# Shaping a helical minibinder against a Streptomyces SUKH-4 immunity protein

The starting design was a 63-residue minibinder, rich in glutamate and built around two helices, with no reliably predicted position on its target. That target was a SUKH-4 immunity protein from a Streptomyces toxin-antitoxin system, or possibly one domain of it.

Target sequence: MGDTYSPIPELNLLKEFDDECTDFYSPGFELREYGEGFWLDSENSEFDDRVIPFAQATMSGSLYALWRSDGRADLATLPVLFLGDEGDLYVVAHNLRDLFWDLLDEEFDGPAPTRQTYLDTRHAYLTWLKRNFGPTAPTFERSPMEEHGWRFVDWLLSVGEEDAADVVIENLDLFEVPRPA

Starting binder: SNKKKYYSAEIIKELKEIIEEYEESGGNEEESEYTEEEIEEMKEYIAYLENLYGPEELEALLQ

Predicted starting complex, target first:
Amino acid sequence: MGDTYSPIPELNLLKEFDDECTDFYSPGFELREYGEGFWLDSENSEFDDRVIPFAQATMSGSLYALWRSDGRADLATLPVLFLGDEGDLYVVAHNLRDLFWDLLDEEFDGPAPTRQTYLDTRHAYLTWLKRNFGPTAPTFERSPMEEHGWRFVDWLLSVGEEDAADVVIENLDLFEVPRPA
Amino acid sequence: SNKKKYYSAEIIKELKEIIEEYEESGGNEEESEYTEEEIEEMKEYIAYLENLYGPEELEALLQ
């Protein structure tokens, strides 16, 4: 493991592409050391053991993290969380492949002198993405919050993270995702 | 990645030169290649990159 970026082949492929880039392919996105960091100075080991940061998500320092909701072996299939640097929290993607396509949805005009290099880098990213993961984005009948949000709330409460659960519930309400019966 | 850090440092240097030239002209949009809005975008992008990588680290990369 000392000679690979992460235990996740899909993320290692992205790291290889990222290492060759001279510009961004998604605004604010920057891979970090796998598993490094605590959300908002967390001291809850149960939370920290199952929330695995791997990238900066925004210019301000919010993070993407995997939610290790169970003991599955294929970690690339875990839901992806957005860990807001000011306390926002929600399920942002169904899995890593879903996130990788979502990175293309972020628009960034950039200042004129840098715009073409950024666009070229985004084109290279799209080409890399199709080559490694197929020609089209995955489709889902339900949003990541519709699919995973209430289970994430239940888990947060089970590990004593009541304030975090309240934030996720507020997002579920905003997205009009009712609690299942 | 280290490549993005090096490119970012060079871009900051280039953008600062453009901003300095604009401000030395007194902010004259009629004589400048760039509008005041574009200059503000450059300043914002510099701030973003310096927040992302740290201004001391970026400066050290350029020597």
């Amino acid at each position: 493991m000392g000679d690979t970026y992460s235990p996740i082949p899909e993320l290692n492929l992205l790291k290889e592409f990222d290492d060759e880039c001279t510009d961004f392919y998604s605004p604010g996105f920057e891979l970090r050391e796998y598993g490094e960091g605590f959300w908002l100075d967390s001291e809850n080991s149960e939370f920290d053991d199952r929330v695995i940061p791997f990238a900066q998500a925004t210019m301000s320092g919010s993070l993407y993290a995997l939610w290790r909701s169970d003991g599955r072996a294929d970690l690339a299939t875990l839901p992806v969380l957005f860990l807001g640097d000011e306390g926002d929290l929600y399920v942002v993607a169904h899995n890593l492949r879903d996130l990788f396509w979502d990175l293309l949805d972020e628009e960034f005009d950039g200042p004129a002198p840098t715009r073409q290099t950024y666009l070229d880098t985004r084109h290279a990213y799209l080409t890399w993405l199709k080559r490694n993961f197929g020609p089209t984005a995955p489709t889902f009948e339900r949003s990541p919050m519709e699919e995973h949000g209430w289970r994430f709330v239940d888990w947060l409460l089970s590990v004593g993270e009541e304030d975090a659960a309240d934030v996720v519930i507020e997002n579920l309400d905003l997205f009009e995702v009712p609690r299942p019966a | 990645s280290n490549k993005k850090k090096y490119y970012s440092a060079e871009i900051i240097k280039e953008l600062k030169e453009i901003i300095e030239e604009y401000e030395e002209s007194g902010g004259n949009e009629e004589e400048s290649e760039y509008t005041e809005e574009e200059i503000e975008e450059m300043k914002e992008y510099i701030a973003y990159l310096e927040n992302l990588y740290g201004p001391e680290e970026l400066e050290a990369l350029l020597q």

All structures and outcomes here were computed rather than measured, and real binding may differ. Each trial mutated the best design so far, called the incumbent.

## Trial 1

Carrying p.Ser8Met and p.Glu14Met, the binder was predicted to bind better than the starting design. It now had a defined pose, with both methionines of helix 1 against the target: Met8 on Asp23 and Phe24, and Met14 on Pro113. Trading polar side chains for flexible, nonpolar ones probably gave the helix a foothold on these loops, though neither mutation was tested alone. Both were carried forward.

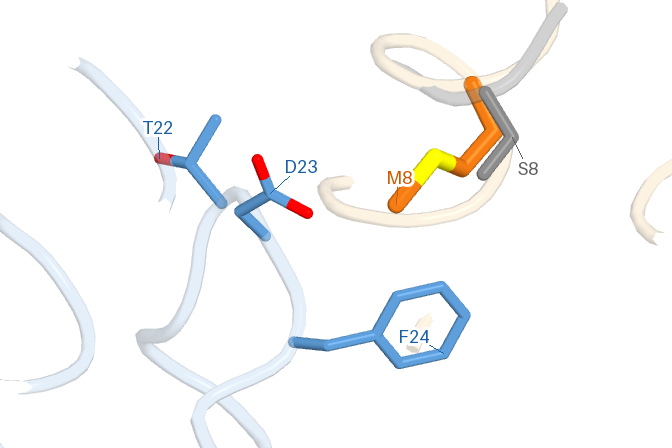
The p.Ser8Met site, with the old side chain in gray, the new one in orange, and target Thr22, Asp23 and Phe24 in blue. The close-ups each come from a single predicted structure, whose polar contacts are dashed; only those that persist from model to model count as bonds in the text.

## Trial 2

With p.Tyr45Ser in place, predicted engagement of the target was far worse than for the incumbent. Tyr45, in binder helix 2, had rested against target Phe108 and Pro111, and the variant could not be placed reliably. Serine is presumably too small to cover the nonpolar surface that the ring reached. Tyr45 stayed.

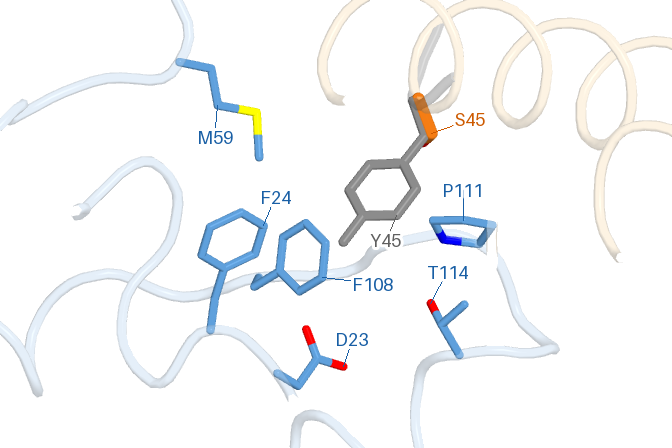
The p.Tyr45Ser variant laid onto the earlier pose, near target Met59, Phe108, Pro111 and Thr114.

## Trial 3

The set p.Lys3Ile, p.Lys4Arg and p.Tyr7Gly far outperformed the incumbent in predicted binding. All three lie in helix 1. Lys4 had formed a salt bridge with target Glu30; Arg4 kept it, added one to Asp18, and hydrogen-bonded to the target backbone at Asp18, Cys21 and Asp23. Arginine's guanidinium group can donate hydrogen bonds in several directions, which suits an acidic site lined with carbonyls.

Ile3 gave up the lysine's hydrogen bond to the backbone of target Glu20 and lay against Glu20 and Thr22. Gly7 only grazed target Thr22, where tyrosine had met Thr22, Asp23 and Thr117. Elsewhere, binder Ser1 bonded to the backbone of target Asp19, Leu15 replaced Ile11 against target Thr114, and Leu52 drew back from target Phe24. The mutations shared the credit, and all three were kept.

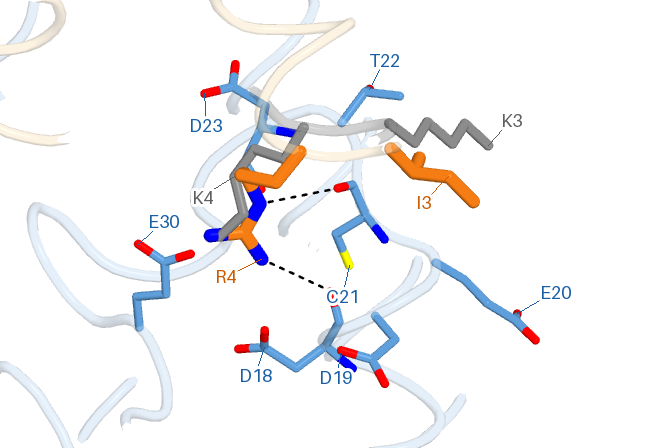
The p.Lys4Arg and p.Lys3Ile sites, with target Asp18 through Asp23 and Glu30.

## Trial 4

Once p.Leu15Phe, p.Met42Tyr and p.Tyr53Trp were made, the modelled interaction was severely undermined, leaving no dependable pose. In the incumbent, Leu15 touched target Pro113 and Thr114, Met42 touched Pro111 and Pro113, and Tyr53 hydrogen-bonded to Glu30. Larger rings may have crowded the proline loop, and tryptophan lacks the tyrosine hydroxyl, but the effects could not be separated. None was kept.

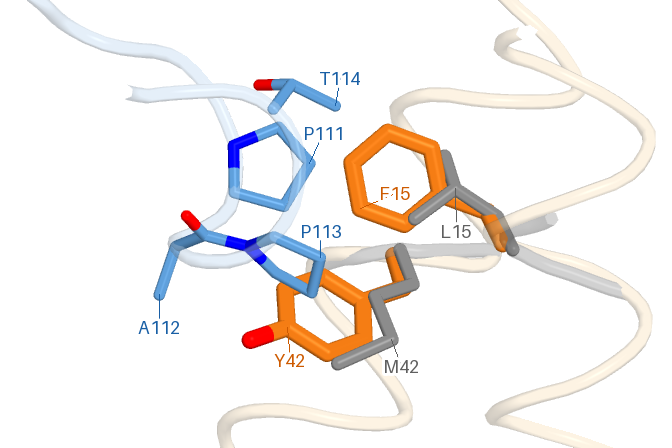
The p.Leu15Phe and p.Met42Tyr side chains laid onto the earlier pose, beside target Pro111 through Thr114.

## Trial 5

Carrying p.Met8Glu, p.Tyr45Arg and p.Leu52Ile, the binder was greatly impaired in predicted binding relative to the incumbent, and its placement became uncertain. Met8 had covered target Asp23 and Phe24, and Tyr45 had lain across Met59, Pro111 and Thr114, whereas Leu52 made only glancing contact. Putting charges into the two packing positions was a plausible cause, particularly glutamate beside target Asp23. The set was discarded.

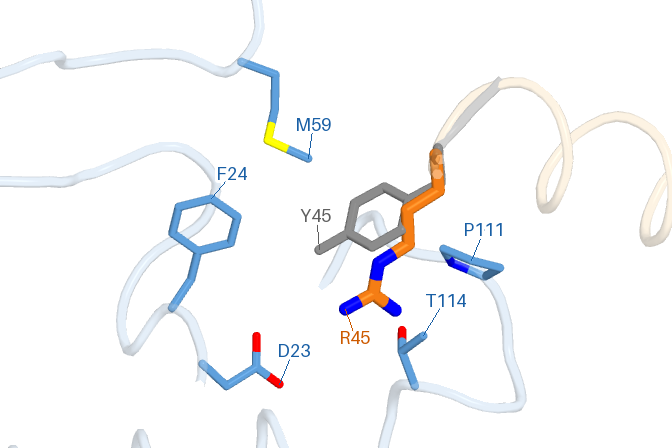
The p.Tyr45Arg side chain laid onto the earlier pose, with target Phe24, Met59, Pro111 and Thr114.

## Trial 6

With p.Tyr48Ile in place, the target was predicted to be engaged better than by the incumbent. Tyr48, in helix 2, had touched target Phe24 and Met59 and hydrogen-bonded to Gln56; isoleucine retained only Met59. That loss of contacts does not explain the gain.

The binder's N-terminus also adjusted. Ser1 moved from target Asp19 to Glu30, while Arg4 lost its main-chain bond to Cys21, gained a hydrogen bond to the Phe29 backbone and settled against Glu30. The smaller side chain may have let the whole binder seat better. This variant became the incumbent.

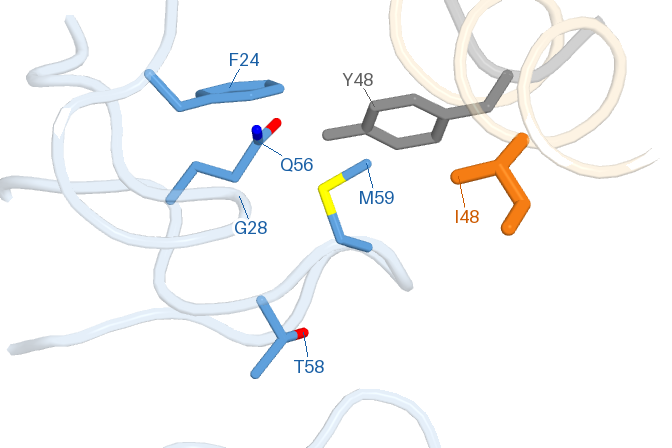
The p.Tyr48Ile site, with target Phe24, Gln56, Thr58 and Met59.

## Trial 7

The mutation p.Leu52Phe underperformed the incumbent in predicted binding. Leu52, late in helix 2, had contacted target Gln56 and Met59, but phenylalanine reached only Gln56. Binder Leu49 also switched from target Phe24 to Met59. The rigid ring seemed to disturb the neighbouring packing, and leucine was retained.

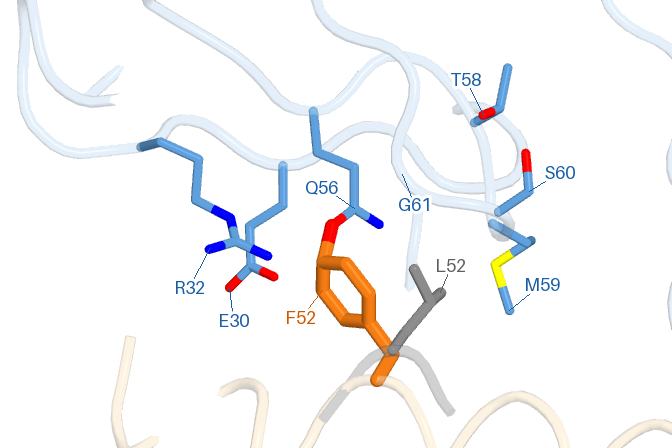
The p.Leu52Phe site, with target Glu30, Arg32, Gln56 and Met59.

## Trial 8

Once p.Ile3Ala, p.Arg4Lys and p.Met42Phe were made, the computed interaction was much weaker than the incumbent's, and the binder shifted on the target. Ala3 had no lasting contact to replace those of Ile3 with target Glu20 and Thr22. Lys4 left the arginine's site for a salt bridge with target Glu106, and residue 42 moved from target Pro111 and Pro113 to Leu119 and His123. Binder Met8 and Leu49 both lost target Phe24. The new contacts apparently could not make up for the old, and the set was dropped.

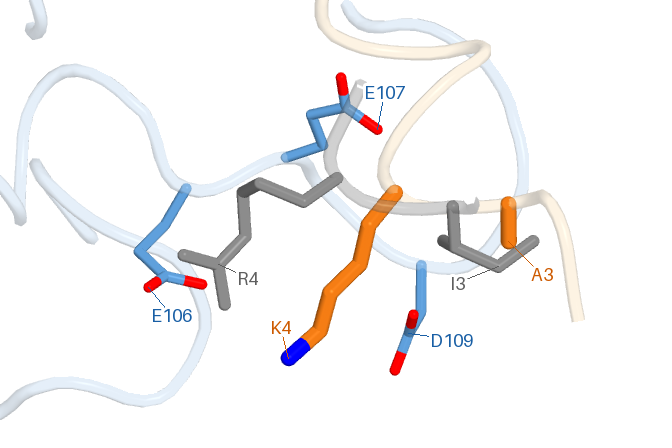
The p.Arg4Lys and p.Ile3Ala sites, with the old binder laid onto the new pose near target Glu106, Glu107 and Asp109.

## Trial 9

Carrying p.Met8Arg, the binder was expected to bind far worse than the incumbent, and it had no well-defined pose. A positive charge might seem a good partner for target Asp23, but Met8 had also lain against Phe24. The result suggested that nonpolar packing mattered more here than charge pairing. Met8 stayed.

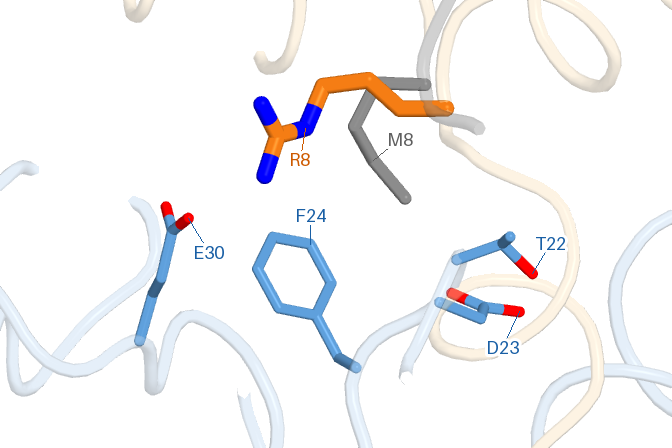
The p.Met8Arg variant laid onto the earlier pose, with target Thr22, Asp23, Phe24 and Glu30.

## Trial 10

With p.Ser1Gly, p.Met8Phe and p.Tyr45Thr in place, modelled engagement fell far below the incumbent's, and no convincing pose remained. Ser1 had bonded to target Glu30 through its backbone, which glycine could in principle also do. Phenylalanine may have fitted target Asp23 and Phe24 less readily than flexible methionine, and threonine could hardly span Met59, Gly110, Pro111 and Thr114 as Tyr45 had. Their separate effects were unresolved, and none was kept.

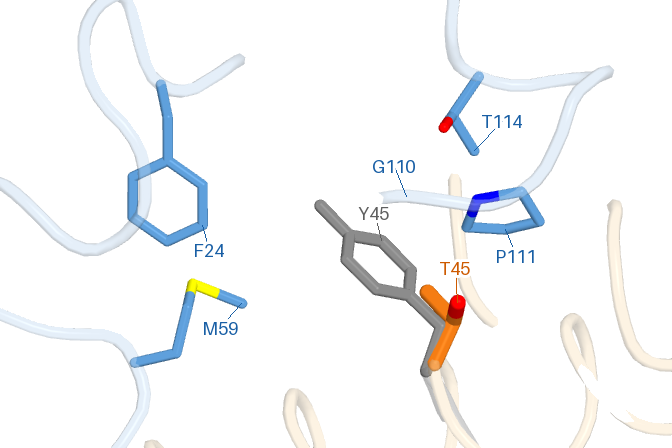
The p.Tyr45Thr side chain laid onto the earlier pose, with target Met59, Gly110, Pro111 and Thr114.

## Trial 11

The mutation p.Arg4Gln fell far short of the incumbent in predicted binding. Arg4 had paired with target Asp18 and bonded to the backbone of Asp18, Cys21, Asp23 and Phe29. The pose now shifted, with Gln4 hydrogen-bonding to target Asp102 and touching Asp105. Shorter and uncharged, glutamine probably could not hold the original site. Arg4 was retained.

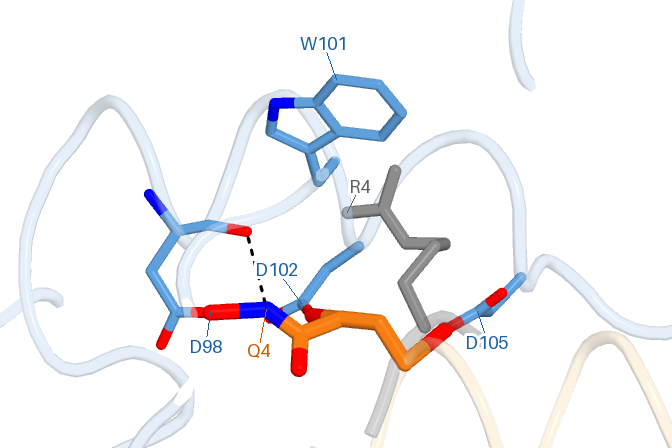
The p.Arg4Gln site, with the old binder laid onto the new pose near target Asp98, Trp101, Asp102 and Asp105.

## Trial 12

Once p.Met8Thr was made, the predicted interaction was badly weakened, and the binder's position was no longer clear. Threonine is short, polar and branched near the backbone, so it probably lacked methionine's reach to target Asp23 and Phe24. Together with Trial 9, this suggested that position 8 needed both length and nonpolar character. The incumbent stood.

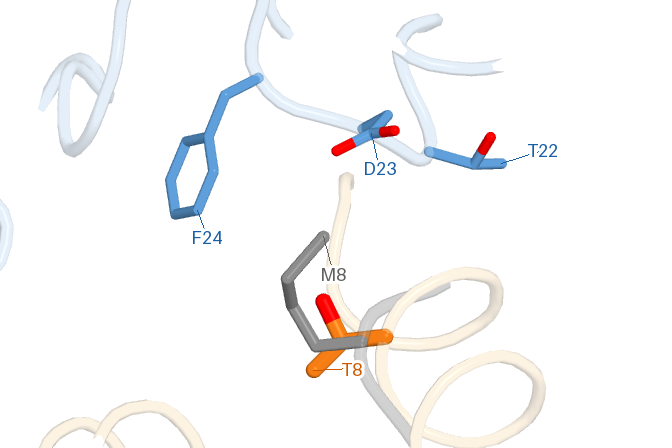
The p.Met8Thr variant laid onto the earlier pose, with target Thr22, Asp23 and Phe24.

## Trial 13

Carrying p.Arg4Lys alone, the binder was impaired in predicted binding relative to the incumbent. Lys4 stayed near the site, touching target Cys21, Thr22, Asp23 and Glu30, but made neither the backbone hydrogen bonds nor the Asp18 salt bridge. Binder Leu52 also lost target Gln56. Since the penalty was milder than with glutamine, charge may have helped to locate the binder, with the guanidinium group securing it. Arginine stayed.

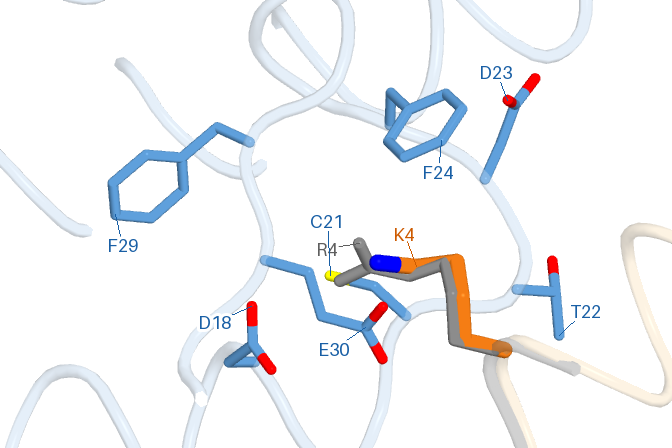
The p.Arg4Lys site, with target Asp18, Cys21, Asp23, Phe29 and Glu30.

## Trial 14

With p.Ser1Ala and p.Glu41Leu in place, the target was engaged far worse in the prediction, and the pose could not be trusted. Ser1 had used only its backbone to bond to target Glu30, and Glu41, in helix 2, had scarcely reached Pro111. These contacts do not explain so large a loss. Neither mutation was kept.

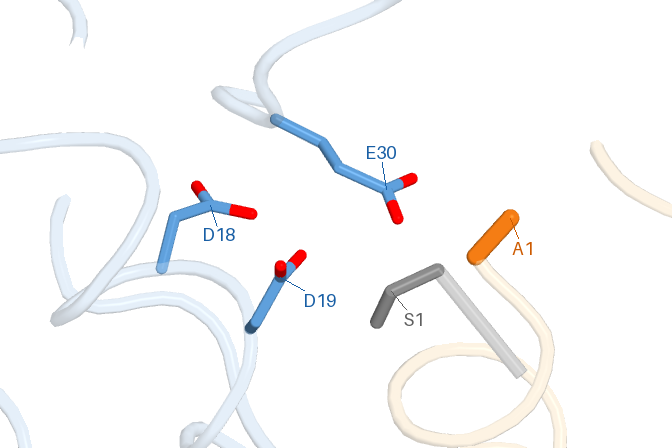
The p.Ser1Ala side chain laid onto the earlier pose, with target Asp18, Asp19 and Glu30.

## Trial 15

The pair p.Met42Phe and p.Leu52Arg greatly underperformed the incumbent in computed binding and gave no settled pose. Met42 had fitted against target Pro111 and Pro113, and Leu52 against Gln56 and Met59. A ring may have been too rigid for the prolines, or arginine unwelcome near target Arg32, but neither was tested alone. Both were rejected.

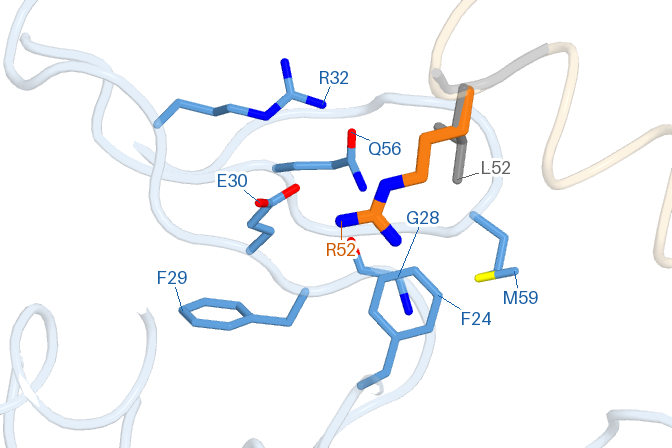
The p.Leu52Arg side chain laid onto the earlier pose, with target Glu30, Arg32, Gln56 and Met59.

## The final design

The best design came from Trial 6 and carried p.Lys3Ile, p.Lys4Arg, p.Tyr7Gly, p.Ser8Met, p.Glu14Met and p.Tyr48Ile. It was predicted to bind far better than the start, with a confidently modelled interface.

Final binder: SNIRKYGMAEIIKMLKEIIEEYEESGGNEEESEYTEEEIEEMKEYIAILENLYGPEELEALLQ

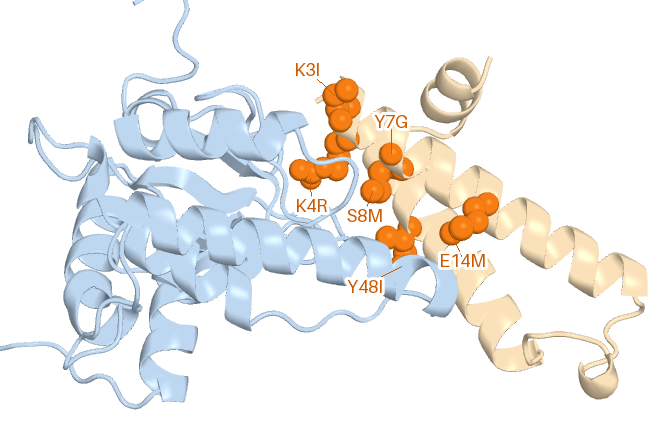
The whole final complex, with the target in pale blue, the binder in pale orange, and side chains that differ from the start as orange spheres.

## What this target wants from a binder

The predictions favored a polar anchor beside a largely nonpolar face. Single mutations supported arginine at binder position 4, bonding to target Asp18 and the nearby backbone; methionine at 8, over target Asp23 and Phe24; and tyrosine at 45, spanning target Met59 and the Pro111 region. At 48 and 52, near target Met59, isoleucine and leucine were preferred to the aromatic alternatives.

Binder Met14, Leu15, Ile18, Tyr34 and Met42 surrounded target Pro113, Ile3 lay on target Glu20 and Thr22, and Ser1 and Tyr53 bonded to target Glu30, though their individual contributions were not isolated.

The predictions disfavored replacing Arg4, even with lysine, putting a short or charged residue at 8, and shrinking Tyr45. Aromatic rings at 15 and 42 also fared poorly, although they were only tried alongside other mutations.